Side-chain choices in a minibinder against a DUF7868 protein

The target is a DUF7868 domain-containing protein from Betaproteobacteria.

Target sequence, possibly one domain of the protein: MARSQTELLGANAGAVQFIGQSISTTVAMDSLVRKRVTANLEAVVAGESDTPGKVFLALEHVRAKRDALVFDVYIHANGLEAAGEDAGLKAGSIALFGVTAASQEEDGHAGEGNSYSIDISGIIDSLHLAGSLSDKVRVTLVSRYPIPEDVGLSIERIGIYRQG

Starting minibinder sequence: NTFLDRYIKLFDGLPSWEKKEKYYLRLMKYIKARIKAAGGNSPDLNELRDGFTKKYKKDAKEYERRFR

Computed backbone of the complex, before any changes:
């Protein structure tokens, strides 16, 4: 059985509140860890490795007062910001099942929330192959419906991890 | 599909034909490696390879017509 090592590439600066239609945040990645990701990809392209690595985006400790929240996730890189009407690359969608139960207060303490992740390997690999991957990416979350302030949707941290 | 659209969007945004050609060649090697890692058959990766190859050949014909 293979044992995967999970390593943090980077995280956004701090907790975010999600009100309205969308939010954006920047994830700064550690250059050494990013180079391990891209070196693995280059080895795969060269035929020197058969094992493509994986990269995940994680929404950590998400809290909200309403279930049935769904949003689309977009990744933006510097080289694509001037292209087209929407420069973001769609990573997929995340549904926040179970978030209200995980957010329930107990004994005066806020619940720890839920964490959610999405595989962004294809986007990261594509950006590198196009010469557009840098140490910073912008992550945009777009709600299917505008989120009212009273929902209290918060995300403690947005991280990018490698697994290889 | 979502995979093909991502690759097309990046390709279309590249600033020169030289960069587009380089991207295509590297992408084909990448897809070949991913198919091999999947045991030699991946319908999703086959579709990506075929769809992007069709896009590239169409664009290459147009480029050659403009600069012959």
């Amino acid at each position: 059985m293979a044992r995967s090592q999970t390593e943090l590439l980077g995280a956004n600066a701090g907790a975010v509140q999600f009100i309205g239609q969308s939010i954006s945040t920047t994830v700064a990645m550690d250059s050494l860890v990013r180079k391990r990701v891209t070196a693995n990809l280059e080895a795969v392209v060269a035929g020197e490795s058969d094992t493509p690595g994986k990269v995940f985006l994680a929404l950590e400790h998400v809290r909200a007062k309403r279930d049935a929240l769904v949003f689309d996730v977009y990744i933006h890189a510097n080289g694509l910001e001037a292209a087209g009407e929407d420069a973001g690359l769609k990573a997929g969608s995340i549904a926040l099942f179970g978030v209200t139960a995980a957010s329930q207060e107990e004994d005066g303490h806020a619940g720890e929330g839920n964490s959610y992740s999405i595989d962004i390997s294809g986007i990261i690999d594509s950006l590198h192959l196009a010469g557009s991957l840098s140490d910073k990416v912008r992550v945009t979350l777009v709600s299917r419906y505008p989120i009212p302030e009273d929902v209290g949707l918060s995300i403690e941290r947005i991280g990018i991890y490698r697994q290889g | 599909n979502t995979f093909l659209d991502r690759y097309i969007k990046l390709f279309d945004g590249l600033p020169s034909w030289e960069k587009k050609e380089k991207y295509y060649l590297r992408l084909m090697k990448y897809i070949k490696a991913r198919i091999k890692a999947a045991g030699g058959n991946s319908p999703d990766l086959n579709e990506l390879r075929d769809g992007f190859t069709k896009k590239y050949k169409k664009d290459a014909k147009e480029y050659e017509r403009r600069f012959r």

All structures here are predicted, and every effect on binding is judged from the computed interface, not measured.

Round 1. Problem: What does the binder mutation K9F do in helix 1? Solution: Predicted binding stays about the same. K9 hydrogen-bonds to the backbone of target D86 and G88 and rests against A87 and L89. Phenylalanine gives up those bonds, keeps both nonpolar contacts and adds target L80, so the loss and gain may cancel. The starting design remains the best design so far.

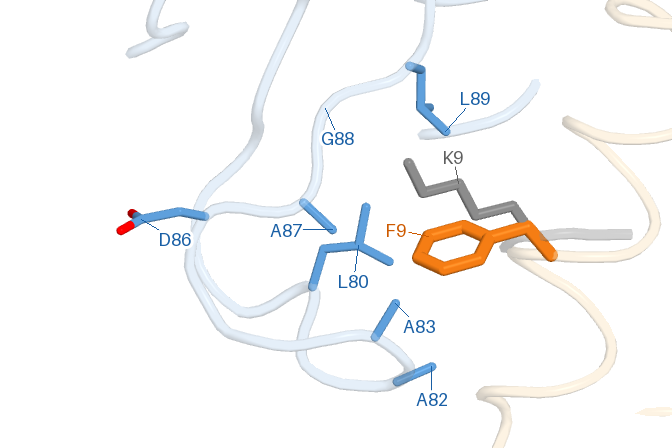
Binder mutation K9F, with the old side chain gray, the new one orange and target residues, including L80, D86, G88 and L89, blue. These views use one predicted model apiece and draw its polar contacts as dashes; the text counts only contacts that most of the models share.

Round 2. Problem: How does the binder fare with R26N in helix 2? Solution: This mutation is expected to hurt. R26 forms a salt bridge with target E42 and lies against target L129. Asparagine is shorter and uncharged, but the variant cannot be placed reliably on the target, so the cause is uncertain. R26 stays.

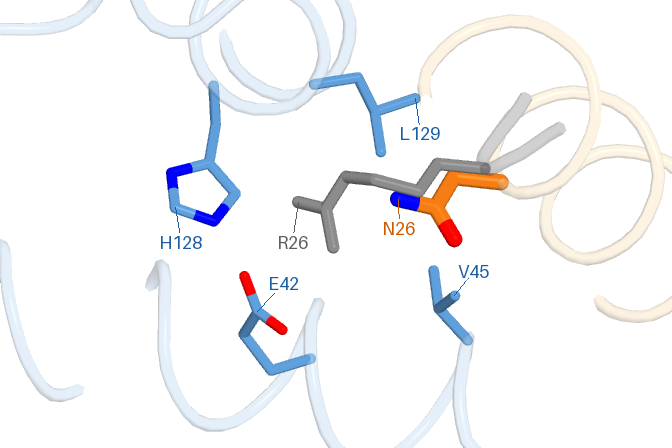
Binder mutation R26N beside target E42, V45, H128 and L129.

Round 3. Problem: What if the binder swaps one positive side chain for another with K9R? Solution: The model finds binding about as likely as before. Arginine retains the hydrogen bond to the backbone of target G88, though not lysine's contacts with target D86, A87 and L89. Those contacts seem to contribute little, and the mutation is not adopted.

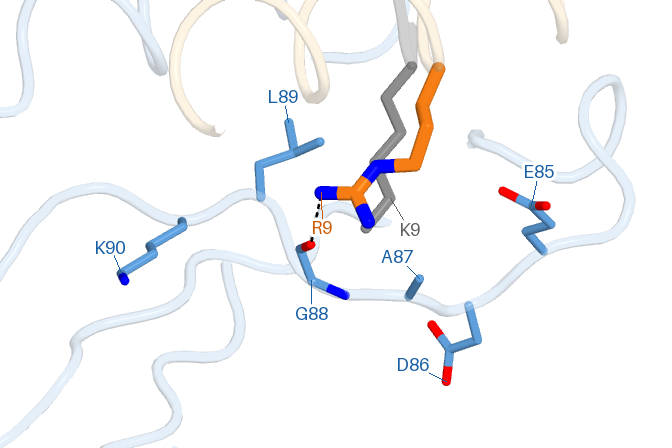
Binder mutation K9R along target residues E85 to K90.

Round 4. Problem: What follows from combining T2S/Y7F/K36E in the binder? Solution: The variant is less likely to bind, by the model, and is dropped. Beforehand, binder T2 grazes target K90, Y7 leans on target S126, and K36 pairs with the negative charge of target D50. A glutamate could repel D50, but with three mutations and no dependable structure of the complex, none can be singled out.

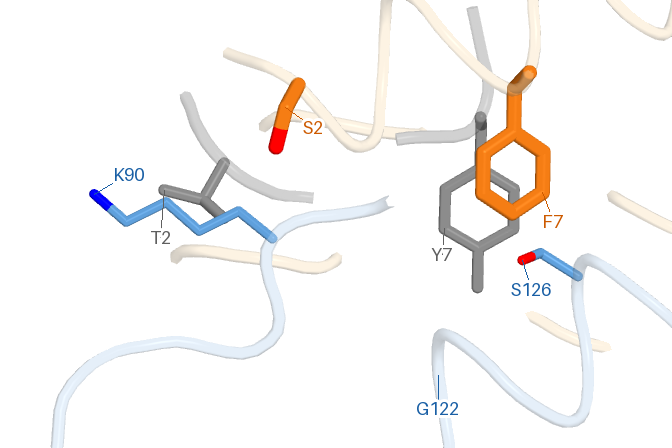
Binder mutations T2S/Y7F with target K90, G122 and S126.

Round 5. Problem: Does L10I/A37H, one mutation in each of two binder helices, shift the prediction? Solution: No appreciable change is expected. Isoleucine meets target L80, L89 and S126 just as leucine does. Histidine keeps alanine's contact with target P52, extends to D50 and T51, and hydrogen-bonds to the D50 backbone. The added contacts bring no evident net gain, so the pair is left out.

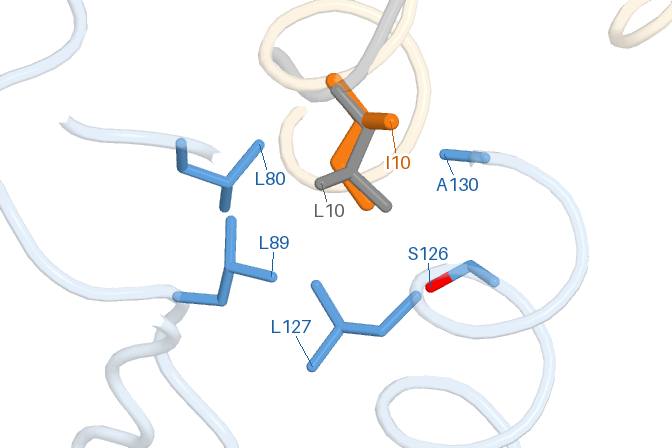
Binder mutation L10I among target L80, L89, S126, L127 and A130.

Round 6. Problem: How does the binder respond to Y7W/K29N/Y30R? Solution: These mutations are expected to hurt badly and are discarded. In the best design so far, Y7 touches target S126, K29 touches target V45, and Y30 covers target L41, D125 and L129 while hydrogen-bonding to D125. The variant has no trustworthy placement. Putting a charge beside two target leucines may be costly, although the bulkier W7 or shorter N29 could also be responsible.

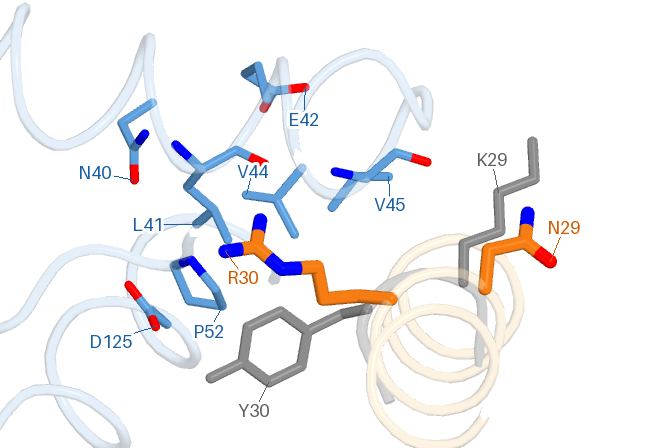
Binder mutations K29N/Y30R, laid onto the earlier design's pose, near target L41, V44, V45 and D125.

Round 7. Problem: What is the effect of K29Q/A33L/K36M along the binder's helix 2? Solution: By the model, binding becomes far less likely. Binder K29, A33 and K36 contact target V45, V44 and D50, respectively, and their replacements cannot be located with confidence. Leucine might crowd a space that suits alanine, and methionine cannot form a salt bridge, but neither effect is isolated. The set is rejected.

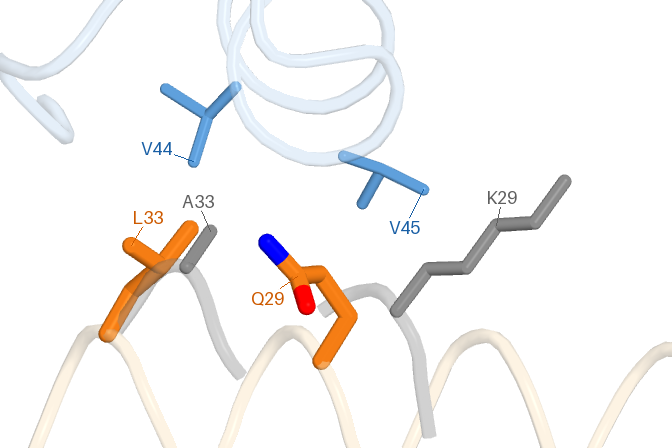
Binder mutations K29Q/A33L opposite target V44 and V45.

Round 8. Problem: Where does Y23H/A33Q/A37L leave the binder? Solution: It is much less likely to bind, according to the model, so the starting design stands. Binder Y23 lies on target L129 and A130, while A33 and A37 sit against target V44 and P52. No reliable complex emerges for the variant. Both sets that enlarge A33 fare poorly, which hints at limited room, though each includes other mutations.

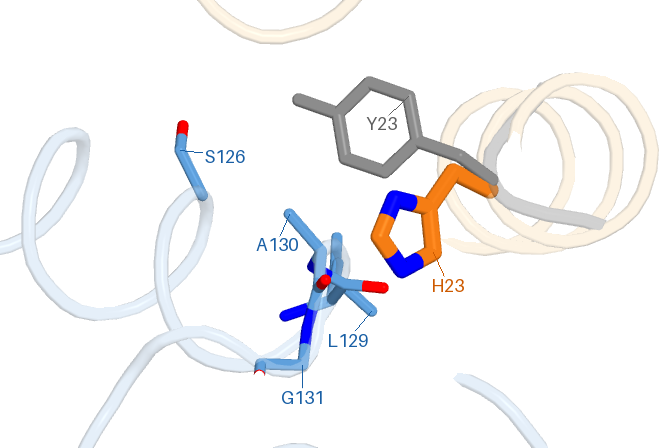
Binder mutation Y23H, laid onto the earlier design's pose, with target S126, L129, A130 and G131.

Round 9. Problem: What happens when R26D reverses a charge on the binder? Solution: The predicted effect is roughly neutral, and R26 is retained. Aspartate loses the salt bridge to target E42 and the contact with L129, touching target V45 instead, while binder T2 settles against target K90. The bridge therefore looks dispensable. These contacts do not explain why aspartate is tolerated when asparagine is not.

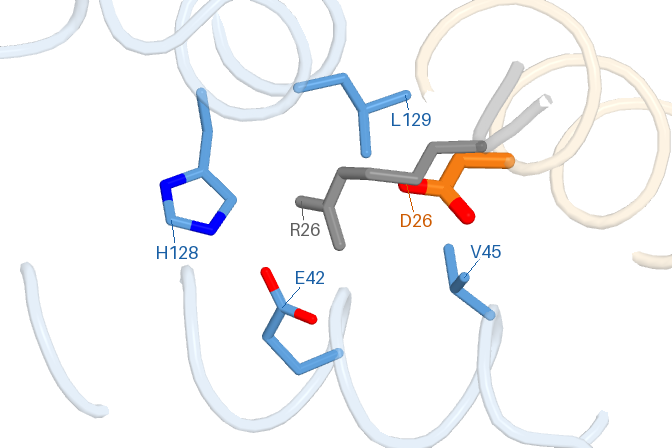
Binder mutation R26D near target E42, V45, H128 and L129.

Round 10. Problem: What comes of Y23F/L27A in the binder's helix 2? Solution: The pair is expected to help greatly and gives the best design so far. F23 covers target L129 and A130 as tyrosine does, and binder position 27 only brushes L129 with either side chain. Elsewhere, binder L10 gains target A130 and binder A37 leaves target P52. Removing the hydroxyl may suit this nonpolar patch, or the smaller alanine may let the helices settle differently, but the two effects cannot be separated here.

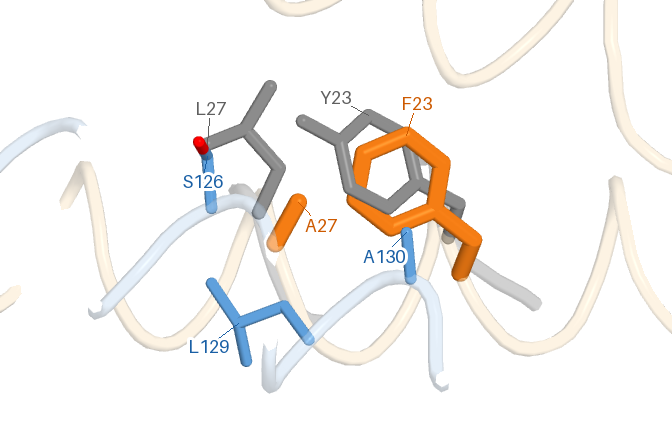
Binder mutations Y23F/L27A beside target S126, L129 and A130.

Round 11. Problem: How does this updated binder fare with F23A/R34L? Solution: The model makes it far less likely to bind, and neither mutation is kept. Alanine removes the ring that covers target L129 and A130, and leucine replaces the long, charged arginine lying against target P52. Either loss could matter, and the variant's position on the target is too uncertain to say which.

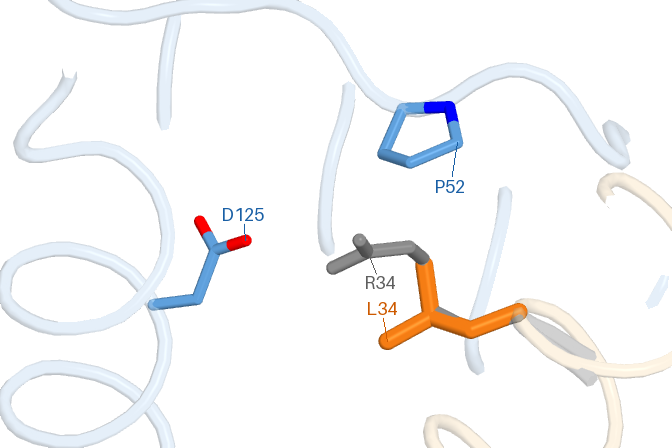
Binder mutation R34L, laid onto the earlier design's pose, with target P52 and D125.

Round 12. Problem: What does the binder mutation Y30L do on its own? Solution: It makes binding far more likely, by the model, and joins the best design so far. Leucine keeps tyrosine's contacts with target L41, V44, D125 and L129 and adds V45, while giving up the hydrogen bond to D125. This patch, spanning two target helices, is mostly leucine and valine. A compact nonpolar side chain plausibly fits it better than a long ring with a polar tip.

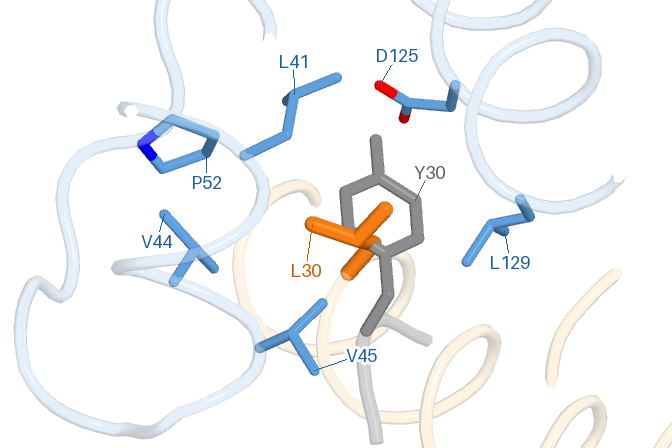
Binder mutation Y30L among target L41, V44, V45, D125 and L129.

Round 13. Problem: Does P15K/R26K alter the binder's prospects? Solution: It is expected neither to help nor to hurt, and is set aside. Binder position 15, in a loop, makes no lasting target contact as either residue. K26 keeps arginine's contact with target V45 but loses L129 and the salt bridge to E42, again suggesting that this bridge is optional.

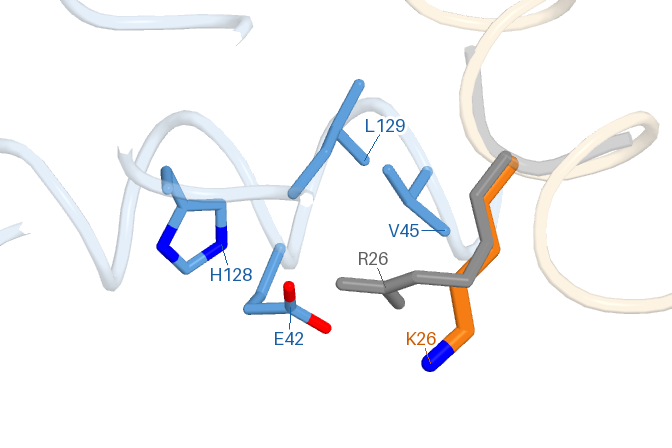
Binder mutation R26K with target E42, V45, H128 and L129.

Round 14. Problem: What results from F23Y/K36L in the binder? Solution: The combination is expected to hurt and is not carried forward. Y23 keeps target L129, adding A130 and a hydrogen bond to the S126 backbone, while L36 loses the salt bridge to target D50 and finds no steady partner. Contacts in helix 1 also change: binder R6, K9 and L10 gain target I123, G88 and S126, respectively, but F3 leaves target G122 and I123, and Y7 leaves target L129. A preference for F23 would agree with round 10, though neither round isolates it.

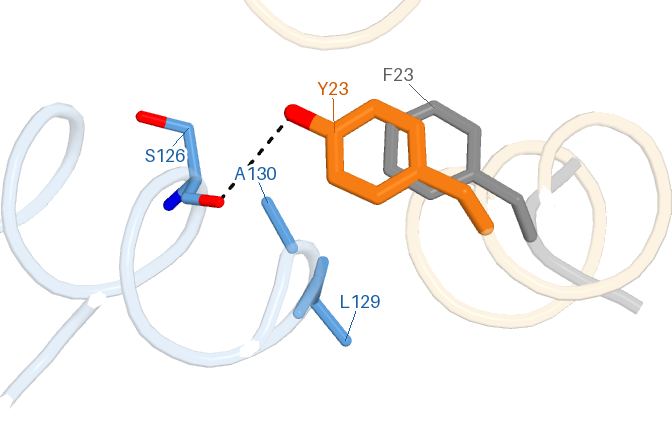
Binder mutation F23Y next to target S126, L129 and A130.

Round 15. Problem: How does F3D/R6N/Y7F play out in the binder's helix 1? Solution: The trio is expected to help and becomes part of the best design so far. D3 largely gives up phenylalanine's contacts with target G122 and I123. N6 stays on target L89 and adds a hydrogen bond to the K90 backbone, while F7 keeps target S126 and trades L129 for G122. Binder T2 gains target K90, and binder K9 gains target L89 and a backbone bond to G88. Meanwhile, binder R34 loses its close packing against target D125, and binder K36 loses its salt bridge to target D50. A closer fit along target G88 to K90 may outweigh these losses, but no single mutation can take the credit.

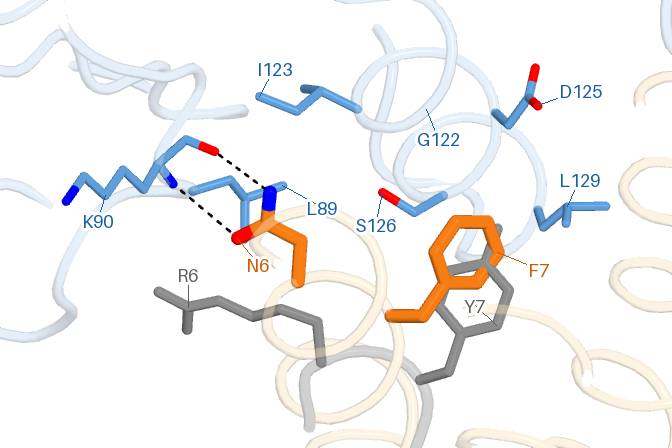
Binder mutations R6N/Y7F with target L89, K90, G122, S126 and L129.

Round 16. Problem: What if K9T puts a shorter side chain in the binder's helix 1? Solution: Binding is about equally likely, by the model, so K9 stays. Threonine loses the backbone hydrogen bond to target G88 and only skims L89. As with phenylalanine and arginine, the result suggests a tolerant position.

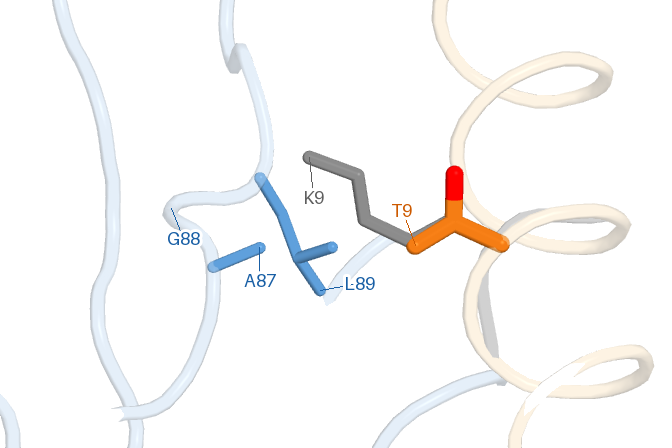
Binder mutation K9T beside target A87, G88 and L89.

The best design overall comes from round 15 and carries F3D/R6N/Y7F/Y23F/L27A/Y30L. By the model, it is far more likely to bind than the starting design, and its interface is predicted with confidence.

Final sequence: NTDLDNFIKLFDGLPSWEKKEKFYLRAMKLIKARIKAAGGNSPDLNELRDGFTKKYKKDAKEYERRFR

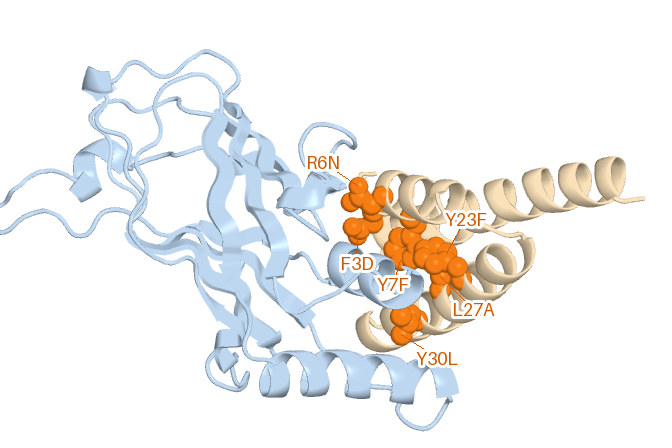
The whole final complex, with the target pale blue, the binder pale orange and side chains that differ from the start as orange spheres.

The predictions favor a nonpolar binder face against the target's helices. The clearest preference is for leucine at binder position 30, against target L41, V44, V45 and L129. Binder F7, L10, L14 and F23 extend that face across target G122, S126, L127, L129 and A130, with F23 favored in company with a small A27. Polar contacts flank it: binder N6 and K9 bond to the backbone of target K90 and G88, and binder R34 rests on target P52, bonds to the G53 backbone and forms a salt bridge with D125. Binder D3, N6 and F7 are supported only as a group.

Binder position 9 accepts varied side chains, and the salt bridges to target E42 and D50 appear optional, although asparagine at binder position 26 is disfavored. On the weaker evidence of combined mutations, the predictions also argue against enlarging binder A33, putting a charge at position 30, or stripping away the ring at 23 together with the arginine at 34.